Let's begin with a nanobody and the surface it is modelled against. The target is a DUF72 domain-containing protein from Bacteroidota.

Target sequence: MKNANIHIGTSGWSYKDWKELFYPKELKATEWLTYYAQTFSVTEINTSFYHLPKKQTVEGWVQKVPSDFLFCLKMSRYLTHYKRLKEPEEALEKFFDVVEPMRKQMGPVLIQLPPTLQFDHRIAEDFYYLLAKSYADYSFAMEVRHNSWMTDESFELLRKYNMAFVISQSGRGFPYAENITADNIYIRFHGPGKLYASSYSDEMLSKFSSLFKKWVEEKHVIWAFFNNDYFGYAIKNAITLEKQLGLLVGS

Starting nanobody: QVQLVESGGGLVQAGDSLRVSCAGSGFTFRSRVMGWFRQAPGKEREFVASIFRDGDADYADSVRGRFTISRDNAESMMYLQMNSLKPEDTAVYYCAALRPGIGGLRNPNNYQYWGQGTQVTVSS

Predicted structure:
């Protein structure tokens, strides 16, 4: 296994658009994750946001990949969008019970907040404290959608708990900063123009590859996911960035 | 002052068993995921096994079924029982403590504290 501090993958793997672009024509959808794992060593699972998977489904994912393959799961929207981080204990318990079969293969858990959730110091700190106390074996990344989180107070609170601020690159519309708040650096690429449906140029990716090299020298671990899944852009862009960093297995 | 001190290495014959130990001090041992790594001459340091605070463990495929990691949180000790040893297991074995809040337990760059290592030599 490579000892790389840089993990590059995509937001999900199961896209019809990738048939005959990435997946061979004859490959069944049930075989896509195993095939994906031949090229990538990490994926981000976003379907857990909408519906908590059955434990058996999680077991199935683990069985389809090598033991050094990693998963970053998105926290359920029940916790983030319905509960809005308040009284999170039961929701956290259910989430981590279901994901237990992949415990040994988890990267940071992605916690994406709704655009209507403003920063409240007490609510945020109570939530971070619970994570640090009761879920210390896991790591976490916070993706904000309201500009009230883009303050020194909010960033310092993340740093206090070693919580990664998610760098959300897009053409427009999402709060963006390259603020480093944790040992883990979590970055999501949503498309440089039209969300999910635009591609990154080699020049844009080269700027990020240089930044990733700097962050590795600063002893960070980088988790990077392409969410611009339309037309196979996420796959192409992820492979290009891996090549620029000299990380692509078998190349 | 943080210290991880390995002991129990030595020269053994192929097929033998050996137990190496790691003593931790200067940090809260029971609060850390702990790991064993090894490095053969001219090779990169590689993952052997890791153990969660509650005793759940992960193993490299090359050692699964032959090696057993364990810990004693009360004594701040971690152990690696190595059975059915092969010449390919010859290496310096390192004890390490994972950085809090870091994923990727098999990556040595995620480990904060390291021991000096103990030599295990398996002759054919």
């Amino acid at each position: 296994m490579k000892n790389a501090n840089i993990h590059i993958g995509t937001s999900g793997w199961s896209y019809k658009d990738w048939k005959e672009l990435f997946y061979p024509k004859e490959l069944k959808a049930t075989e896509w994750l195993t095939y994906y794992a031949q090229t990538f060593s990490v994926t981000e699972i976003n379907t857990s946001f909408y519906h908590l998977p059955k434990k058996q489904t999680v077991e199935g994912w683990v069985q389809k990949v090598p033991s050094d393959f990693l998963f970053c799961l998105k926290m359920s929207r029940y916790l983030t969008h319905y509960k809005r981080l308040k009284e999170p204990e039961e929701a956290l318990e259910k989430f981590f019970d279901v994901v237990e079969p992949m415990r040994k293969q988890m990267g940071p858990v992605l916690i994406q907040l709704p655009p209507t959730l403003q920063f409240d110091h007490r609510i945020a700190e109570d939530f971070y404290y619970l994570l640090a106390k009761s879920y210390a074996d896991y790591s976490f990344a916070m993706e904000v959608r309201h500009n009230s989180w883009m303050t020194d107070e909010s960033f310092e609170l993340l740093r206090k708990y070693n919580m990664a601020f998610v760098i959300s690159q897009s053409g427009r519309g999402f709060p963006y900063a390259e603020n480093i708040t944790a040992d883990n650096i979590y970055i999501r690429f949503h498309g440089p123009g039209k969300l999910y449906a635009s591609s990154y140029s080699d020049e844009m990716l080269s700027k990020f590859s240089s930044l990733f090299k700097k962050w590795v020298e600063e002893k960070h671990v980088i988790w990077a996911f392409f969410n611009n899944d339309y037309f196979g852009y996420a796959i192409k862009n992820a492979i290009t960035l891996e090549k620029q960093l000299g990380l692509l297995v078998g190349s | 002052q943080v210290q991880l001190v390995e002991s129990g290495g030595g020269l053994v014959q192929a097929g033998d068993s050996l137990r190496v130990s790691c003593a931790g001090s200067g940090f809260t041992f029971r609060s850390r995921v702990m790991g064993w790594f090894r490095q053969a001459p001219g090779k990169e340091r590689e993952f052997v096994a890791s153990i969660f605070r509650d005793g759940d463990a992960d193993y490299a495929d090359s050692v699964r079924g032959r090696f057993t990691i364990s810990r004693d949180n009360a004594e701040s000790m971690m152990y690696l029982q190595m059975n059915s040893l092969k010449p390919e297991d010859t290496a310096v074995y390192y004890c390490a403590a994972l950085r809090p809040g870091i994923g990727g337990l098999r990556n040595p760059n995620n480990y904060q504290y390291w021991g000096q290592g103990t030599q295990v030599t398996v002759s054919s």

Every structure here is predicted, and the verdicts on binding are computed from those structures; nothing has been measured. Residues are counted straight along each chain, not by an antibody numbering scheme.

How does the starting design sit? It leans on two loops. In CDR2, the binder's Asp54 and Asp56 form salt bridges with a basic patch on the target, Arg103 and Lys104, while Phe52 lies over the same patch and Arg53 pairs with the target's Asp137. CDR3 is the longer arm. Its Arg99 pairs with the target's Asp183, its glycine-rich middle runs past Ser139 and Asn162, and its far end reaches the target's N-terminal stretch near Ala4. The starting design is our first incumbent, and each candidate is compared with whichever design holds that place.

What is the effect of I102V, G104L and N110Y together on predicted binding?
Prediction: Positive. The candidate is plainly better and becomes the incumbent. All three mutations are in CDR3. Val102 stays against the target's Asp183 and adds a backbone hydrogen bond to Ser139, replacing one lost from Gly101. Gly104 has almost no contact, whereas Leu104 covers the target's Leu70 and Trp223. Asn110 is similarly idle, but Tyr110 hydrogen-bonds to Asn184 and rests on Val221. The larger side chains at 104 and 110 probably help by filling space, though the whole pose shifts and the credit can't be divided.

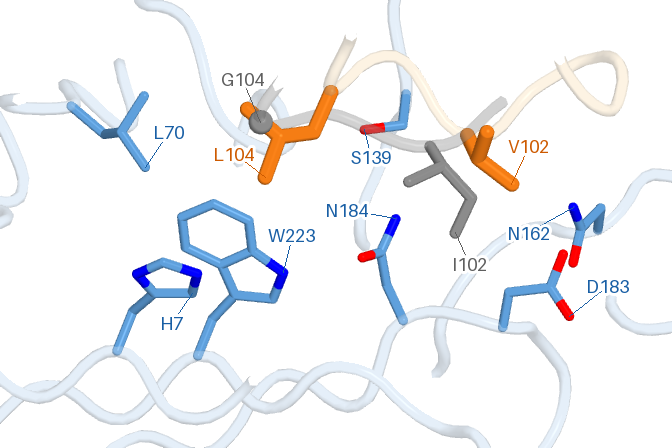
I102V and G104L near the target's Leu70, Ser139, Asp183 and Trp223, with old side chains gray, new ones orange and the target blue. Throughout, dashed lines are the polar contacts of just the one model drawn; the text goes by what most predictions agree on, which may be fewer bonds.

Does the G103T variant retain, exceed or fall short of the incumbent's predicted binding?
Prediction: It falls far short, so the incumbent stays. Gly103, in CDR3, only grazes the target's Asp137, Tyr138 and Ser139. With threonine there, the model finds no dependable placement. A likely reason is size: glycine has no side chain to accommodate, and threonine does.

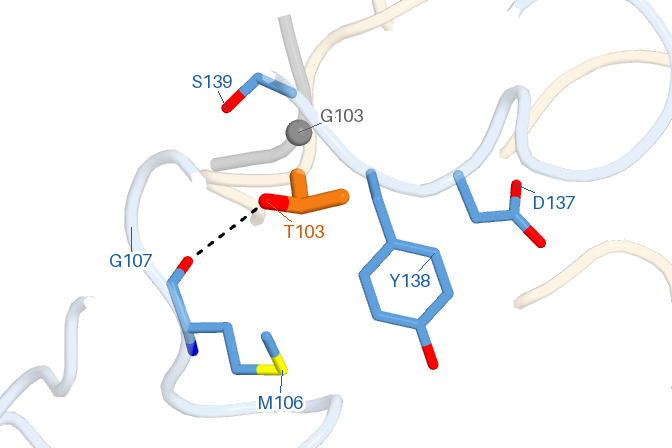
G103T beside the target's Asp137, Tyr138 and Ser139.

How is predicted binding affected by R106E?
Prediction: Negatively, and by a wide margin; the incumbent is kept. Arg106 sits in CDR3 with light contact to the target's Ser67 and Asp68. Glutamate leaves the predicted interface unsettled. Reversing the charge beside an aspartate plausibly swaps attraction for repulsion.

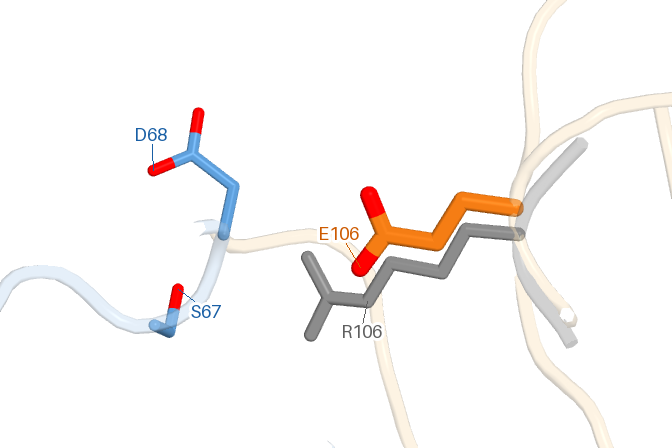
R106E, laid onto the incumbent's pose, near the target's Ser67 and Asp68.

What's the verdict on P100I?
Prediction: Unfavourable, with much weaker binding, and the incumbent remains. Pro100, early in CDR3, makes slight contact with the target's Asn162. The isoleucine variant has no trustworthy pose. So small a contact can't explain so large a loss; perhaps the loop needs proline's stiffness.

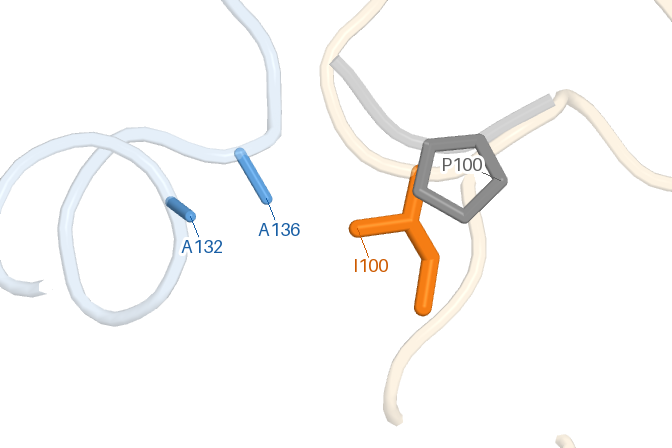
P100I, with the target's Ala132 and Ala136 drawn nearby.

Can anyone tell me whether the variant carrying L98N and N109Q loses or gains predicted affinity relative to the incumbent?
Prediction: It gains affinity, plainly, and takes over as the incumbent. Both positions are in CDR3. Residue 98 has no steady contact with the target before or after. At 109, asparagine's hydrogen bond to the target's Asn5 gives way to glutamine's bond to the backbone of Lys219, along whose side it also lies. Tyr110 gains a hydrogen bond to Trp223. Glutamine's longer side chain may suit this spot, but the pair is never separated.

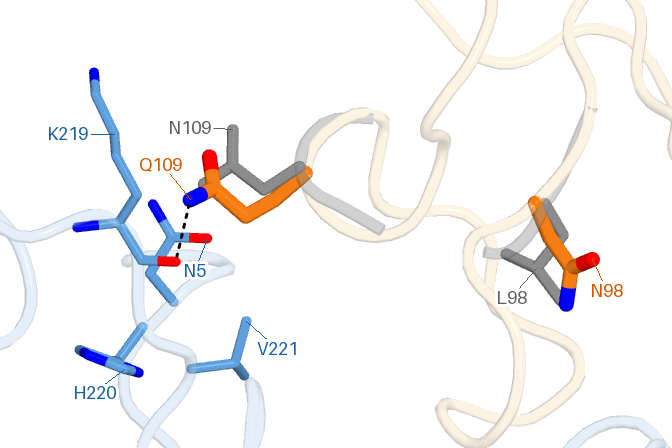
L98N and N109Q, with the target's Asn5, Lys219 and Val221.

Would you say V102Y is a gain or a loss for predicted binding?
Prediction: Seemingly a loss, a plain one, and the incumbent holds. Val102 rests against the target's Asp183. Tyr102 leaves it for Ser139 and forms a backbone hydrogen bond with Ala136. Gly103 gains a backbone bond to Asp137, but Pro100 loses its own to Asn162. Tyrosine is probably too bulky here to keep the earlier arrangement.

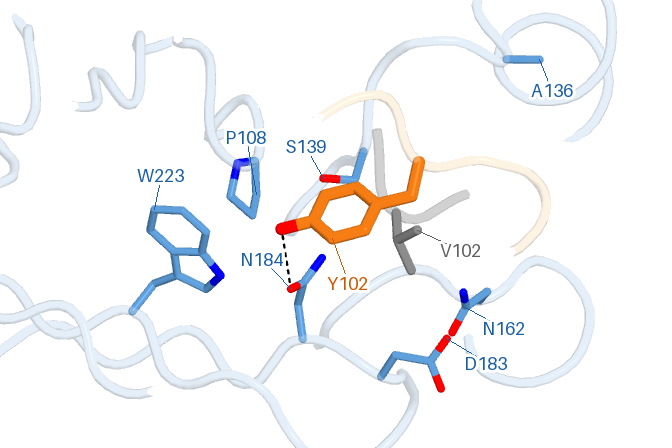
V102Y among the target's Ala136, Ser139, Asn162 and Asp183.

What do L104G, R106G and Q109A do to predicted binding?
Prediction: Negative, and strongly so; the incumbent stays. In this CDR3, Leu104 shares a backbone hydrogen bond with the target's Asp137, Arg106 brushes Ser67, and Gln109 holds the backbone of Lys219. With all three trimmed, no reliable pose emerges. Losing so much side chain at once likely costs contact, but we can't say which cut matters most.

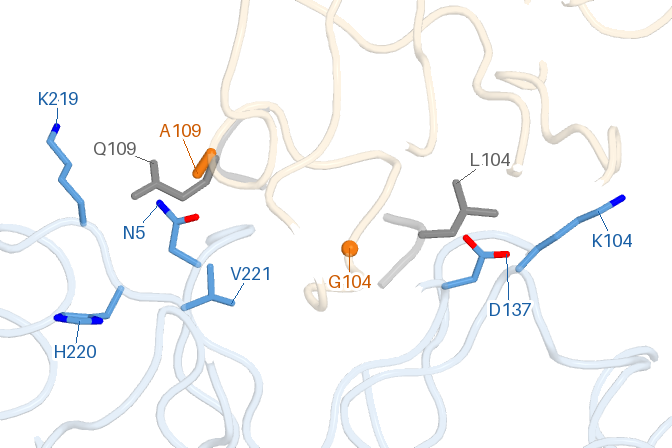
L104G and Q109A, laid onto the incumbent's pose, near the target's Asp137, Lys219 and Val221.

Does A57T retain, exceed or fall short of the incumbent's predicted binding?
Prediction: It exceeds it by a wide margin and becomes the incumbent. Residue 57, in CDR2, keeps the same backbone hydrogen bond to the target's Lys104. The changes lie elsewhere: Leu104 now rests on Arg103 and Asp137, and Leu105 meets Gln105, while Phe52 leaves Asp137 and Arg99 loses its salt bridge with Asp183. That mixed exchange doesn't explain so large a gain.

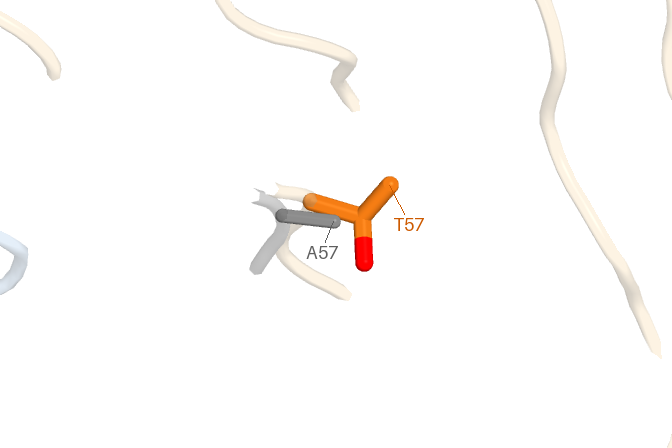
A57T in CDR2, where no target residue lies close enough to be drawn.

How do D56N and V102L, made together, affect predicted binding?
Prediction: Negatively, and severely; the incumbent is unchanged. Asp56, in CDR2, forms salt bridges with the target's Arg103 and Lys104, and Val102, in CDR3, lies against Asp183. The double variant has no settled pose. Asparagine carries no charge to offer the basic pair, a plausible cost, though leucine may share the blame.

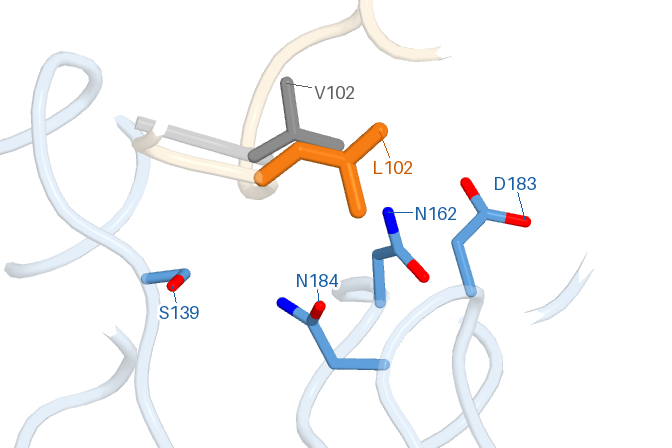
V102L near the target's Ser139, Asn162 and Asp183.

What's the verdict on R99L, G101L and Y110F?
Prediction: Unfavourable, with far weaker binding, so the incumbent stays. All three are in CDR3. Arg99 lies near the target's Asp183, Gly101 skims Ala136 and Ser139, and Tyr110 hydrogen-bonds to Asn184 and Trp223. The variant's placement can't be trusted. Phenylalanine lacks the hydroxyl tyrosine uses for such bonds, which may contribute, but the three are not isolated.

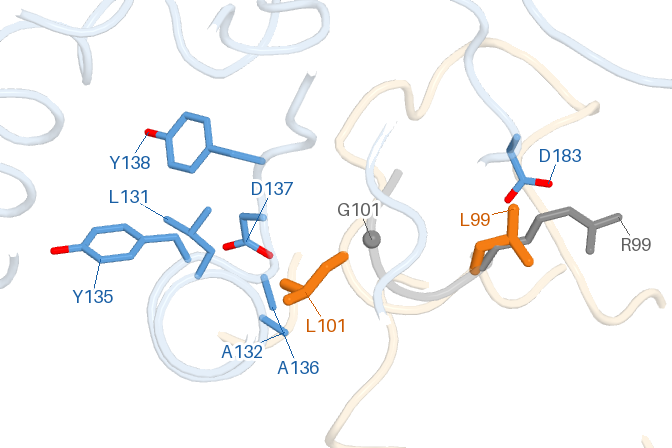
R99L and G101L, laid onto the incumbent's pose, near the target's Ala136, Tyr138 and Asp183.

Does the candidate with G101M and L105F lose or gain predicted affinity?
Prediction: It loses affinity, plainly, and the incumbent remains. Met101 finds a greasy neighbourhood on the target, Leu131, Ala132, Ala136 and Phe140. Yet Phe105 leaves Leu70, Gln105, Met106 and Trp223 for Asp137, Leu104 loses Arg103 and Asp137, and Tyr110 loses its bond to Trp223. Arg99 recovers its salt bridge with Asp183. The added bulk may be displacing the rest of the loop, though either mutation could be responsible.

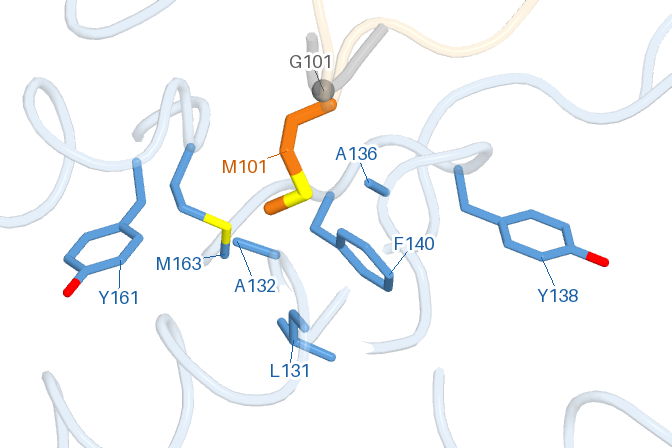
G101M among the target's Leu131, Ala132, Ala136 and Phe140.

Are F52L, D54Q and G103Y, taken together, a gain or a loss for predicted binding?
Prediction: Seemingly a loss, and a large one; the incumbent is kept. In CDR2, Phe52 covers the target's Arg103 and Lys104, and Asp54 pairs with Arg103. In CDR3, Gly103 skirts Asp137 and Tyr138. The variant yields no firm pose. Glutamine can't replace aspartate's charge, which may be part of the trouble.

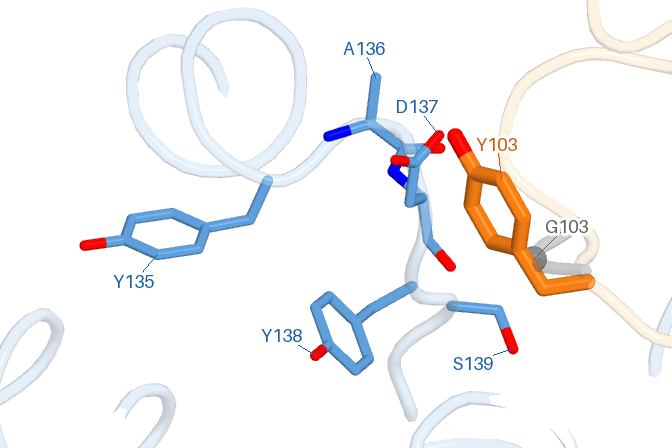
G103Y, laid onto the incumbent's pose, near the target's Ala136, Asp137 and Tyr138.

What is the effect of G101L with L105I on predicted binding?
Prediction: Negative, plainly, and the incumbent stays. Leu101 settles against the target's Ala132, Ala136 and Phe140, but Ile105 keeps no steady contact where Leu105 had Leu70, Gln105, Met106 and Trp223. Leu104 and Tyr110 also lose partners, while Arg99 regains Asp183. Again, bulk at 101 may disturb the loop, and again a second mutation clouds the case.

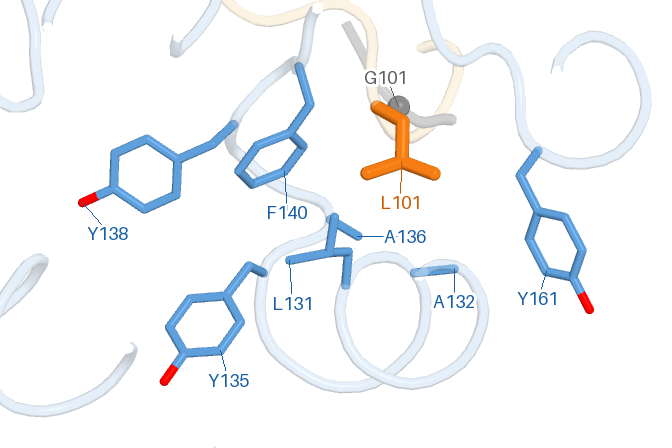
G101L near the target's Ala132, Ala136 and Phe140.

Does the variant with F52D and D54P retain, exceed or fall short of the incumbent's predicted binding?
Prediction: It falls far short, and the incumbent holds. Both mutations are in CDR2, facing the target's Arg103 and Lys104. Asp52 brings a negative charge, but Pro54 removes one, along with its salt bridge to Arg103. No stable placement results. Losing the aromatic ring may hurt too; the pair doesn't tell us.

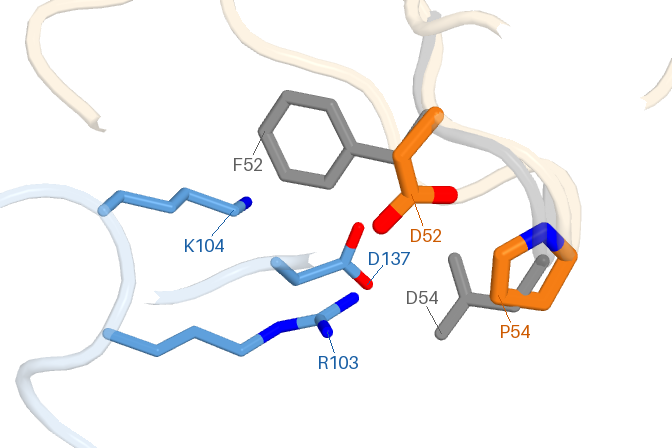
F52D and D54P, laid onto the incumbent's pose, beside the target's Arg103, Lys104 and Asp137.

How is predicted binding affected by F52T and G101F?
Prediction: Negatively, to a large degree; the incumbent is retained. Thr52 is smaller than the phenylalanine lying over the target's Arg103 and Lys104, while Phe101 is far larger than the glycine passing Ala136 and Asn162. The predicted pose is unreliable. Both size changes are plausible causes, and neither is isolated.

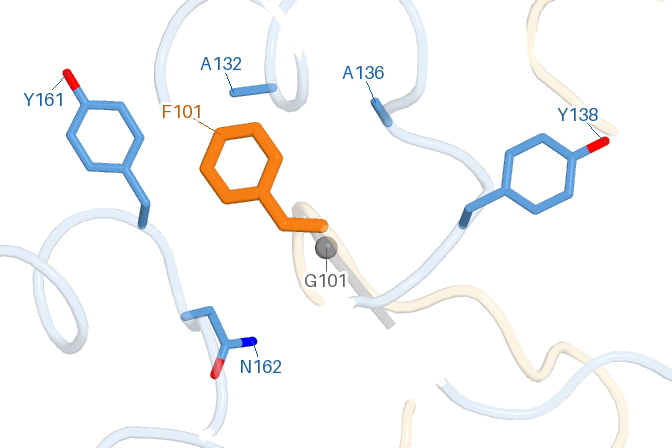
G101F near the target's Ala136, Tyr138 and Asn162.

What's the verdict on F52G with G103R?
Prediction: Unfavourable, with much weaker binding, so the incumbent stays. Gly52 gives up the whole side chain over Arg103 and Lys104. Arg103 of the binder puts a long one where glycine slipped past the target's Asp137 and Ser139. The model can't place this variant dependably. Size is again the likely problem, at one site or both.

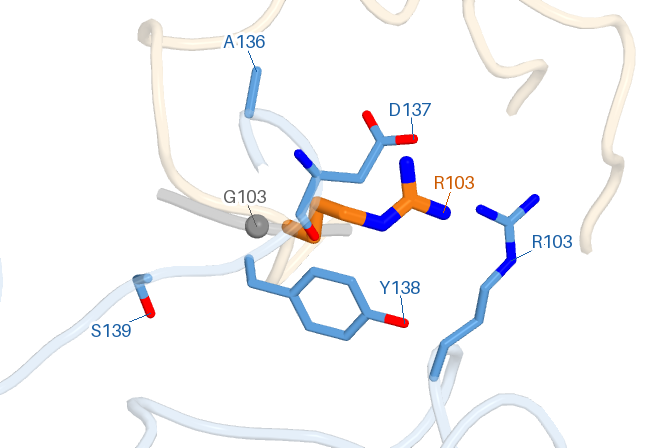
G103R, laid onto the incumbent's pose, near the target's Arg103, Asp137 and Ser139.

Does F52W lose or gain predicted affinity against the incumbent?
Prediction: It loses affinity, heavily, and the incumbent stands. Trp52 still lies against the target's Arg103 and Lys104, and Arg99 even regains its salt bridge with Asp183. The contacts don't explain this loss.

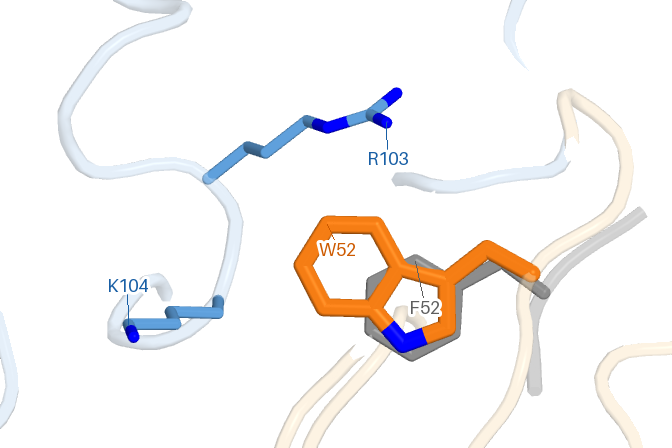
F52W over the target's Arg103 and Lys104.

So the best design overall is the one that took the lead with A57T. It also carries I102V, G104L, N110Y, L98N and N109Q, and is predicted to bind far better than the starting design.

Final design: QVQLVESGGGLVQAGDSLRVSCAGSGFTFRSRVMGWFRQAPGKEREFVASIFRDGDTDYADSVRGRFTISRDNAESMMYLQMNSLKPEDTAVYYCAANRPGVGLLRNPQYYQYWGQGTQVTVSS

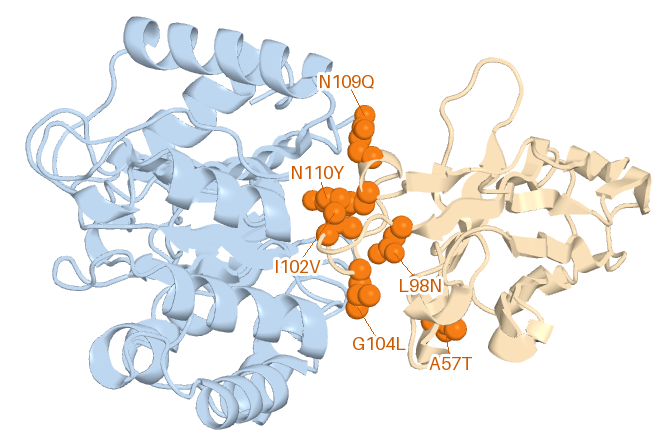
The whole final complex, with the target pale blue, the binder pale orange and the changed side chains as orange spheres.

What, then, does this target want from a binder? On the CDR2 side, the predictions favor phenylalanine at 52 over the target's Arg103 and Lys104; even tryptophan alone fares far worse. They favor keeping the acids at 54 and 56 for that basic patch, though their replacements were always tested in company. Threonine at 57 is a clear predicted gain without a clear cause.

In CDR3, proline suits 100 and glycine suits 103, each supported by a single mutation. Glycine also looks best at 101, where every larger residue tried coincides with a loss, though never alone. Valine at 102 is favored over tyrosine, and probably over leucine. Leucine at 104 and 105, glutamine at 109 and tyrosine at 110 supply contacts worth keeping, on evidence from grouped mutations. At 106, avoid a negative charge near the target's Asp68. Above all, the predictions warn against judging a mutation by its new contacts alone: bulk at 101 finds plenty of them, and those candidates still lose.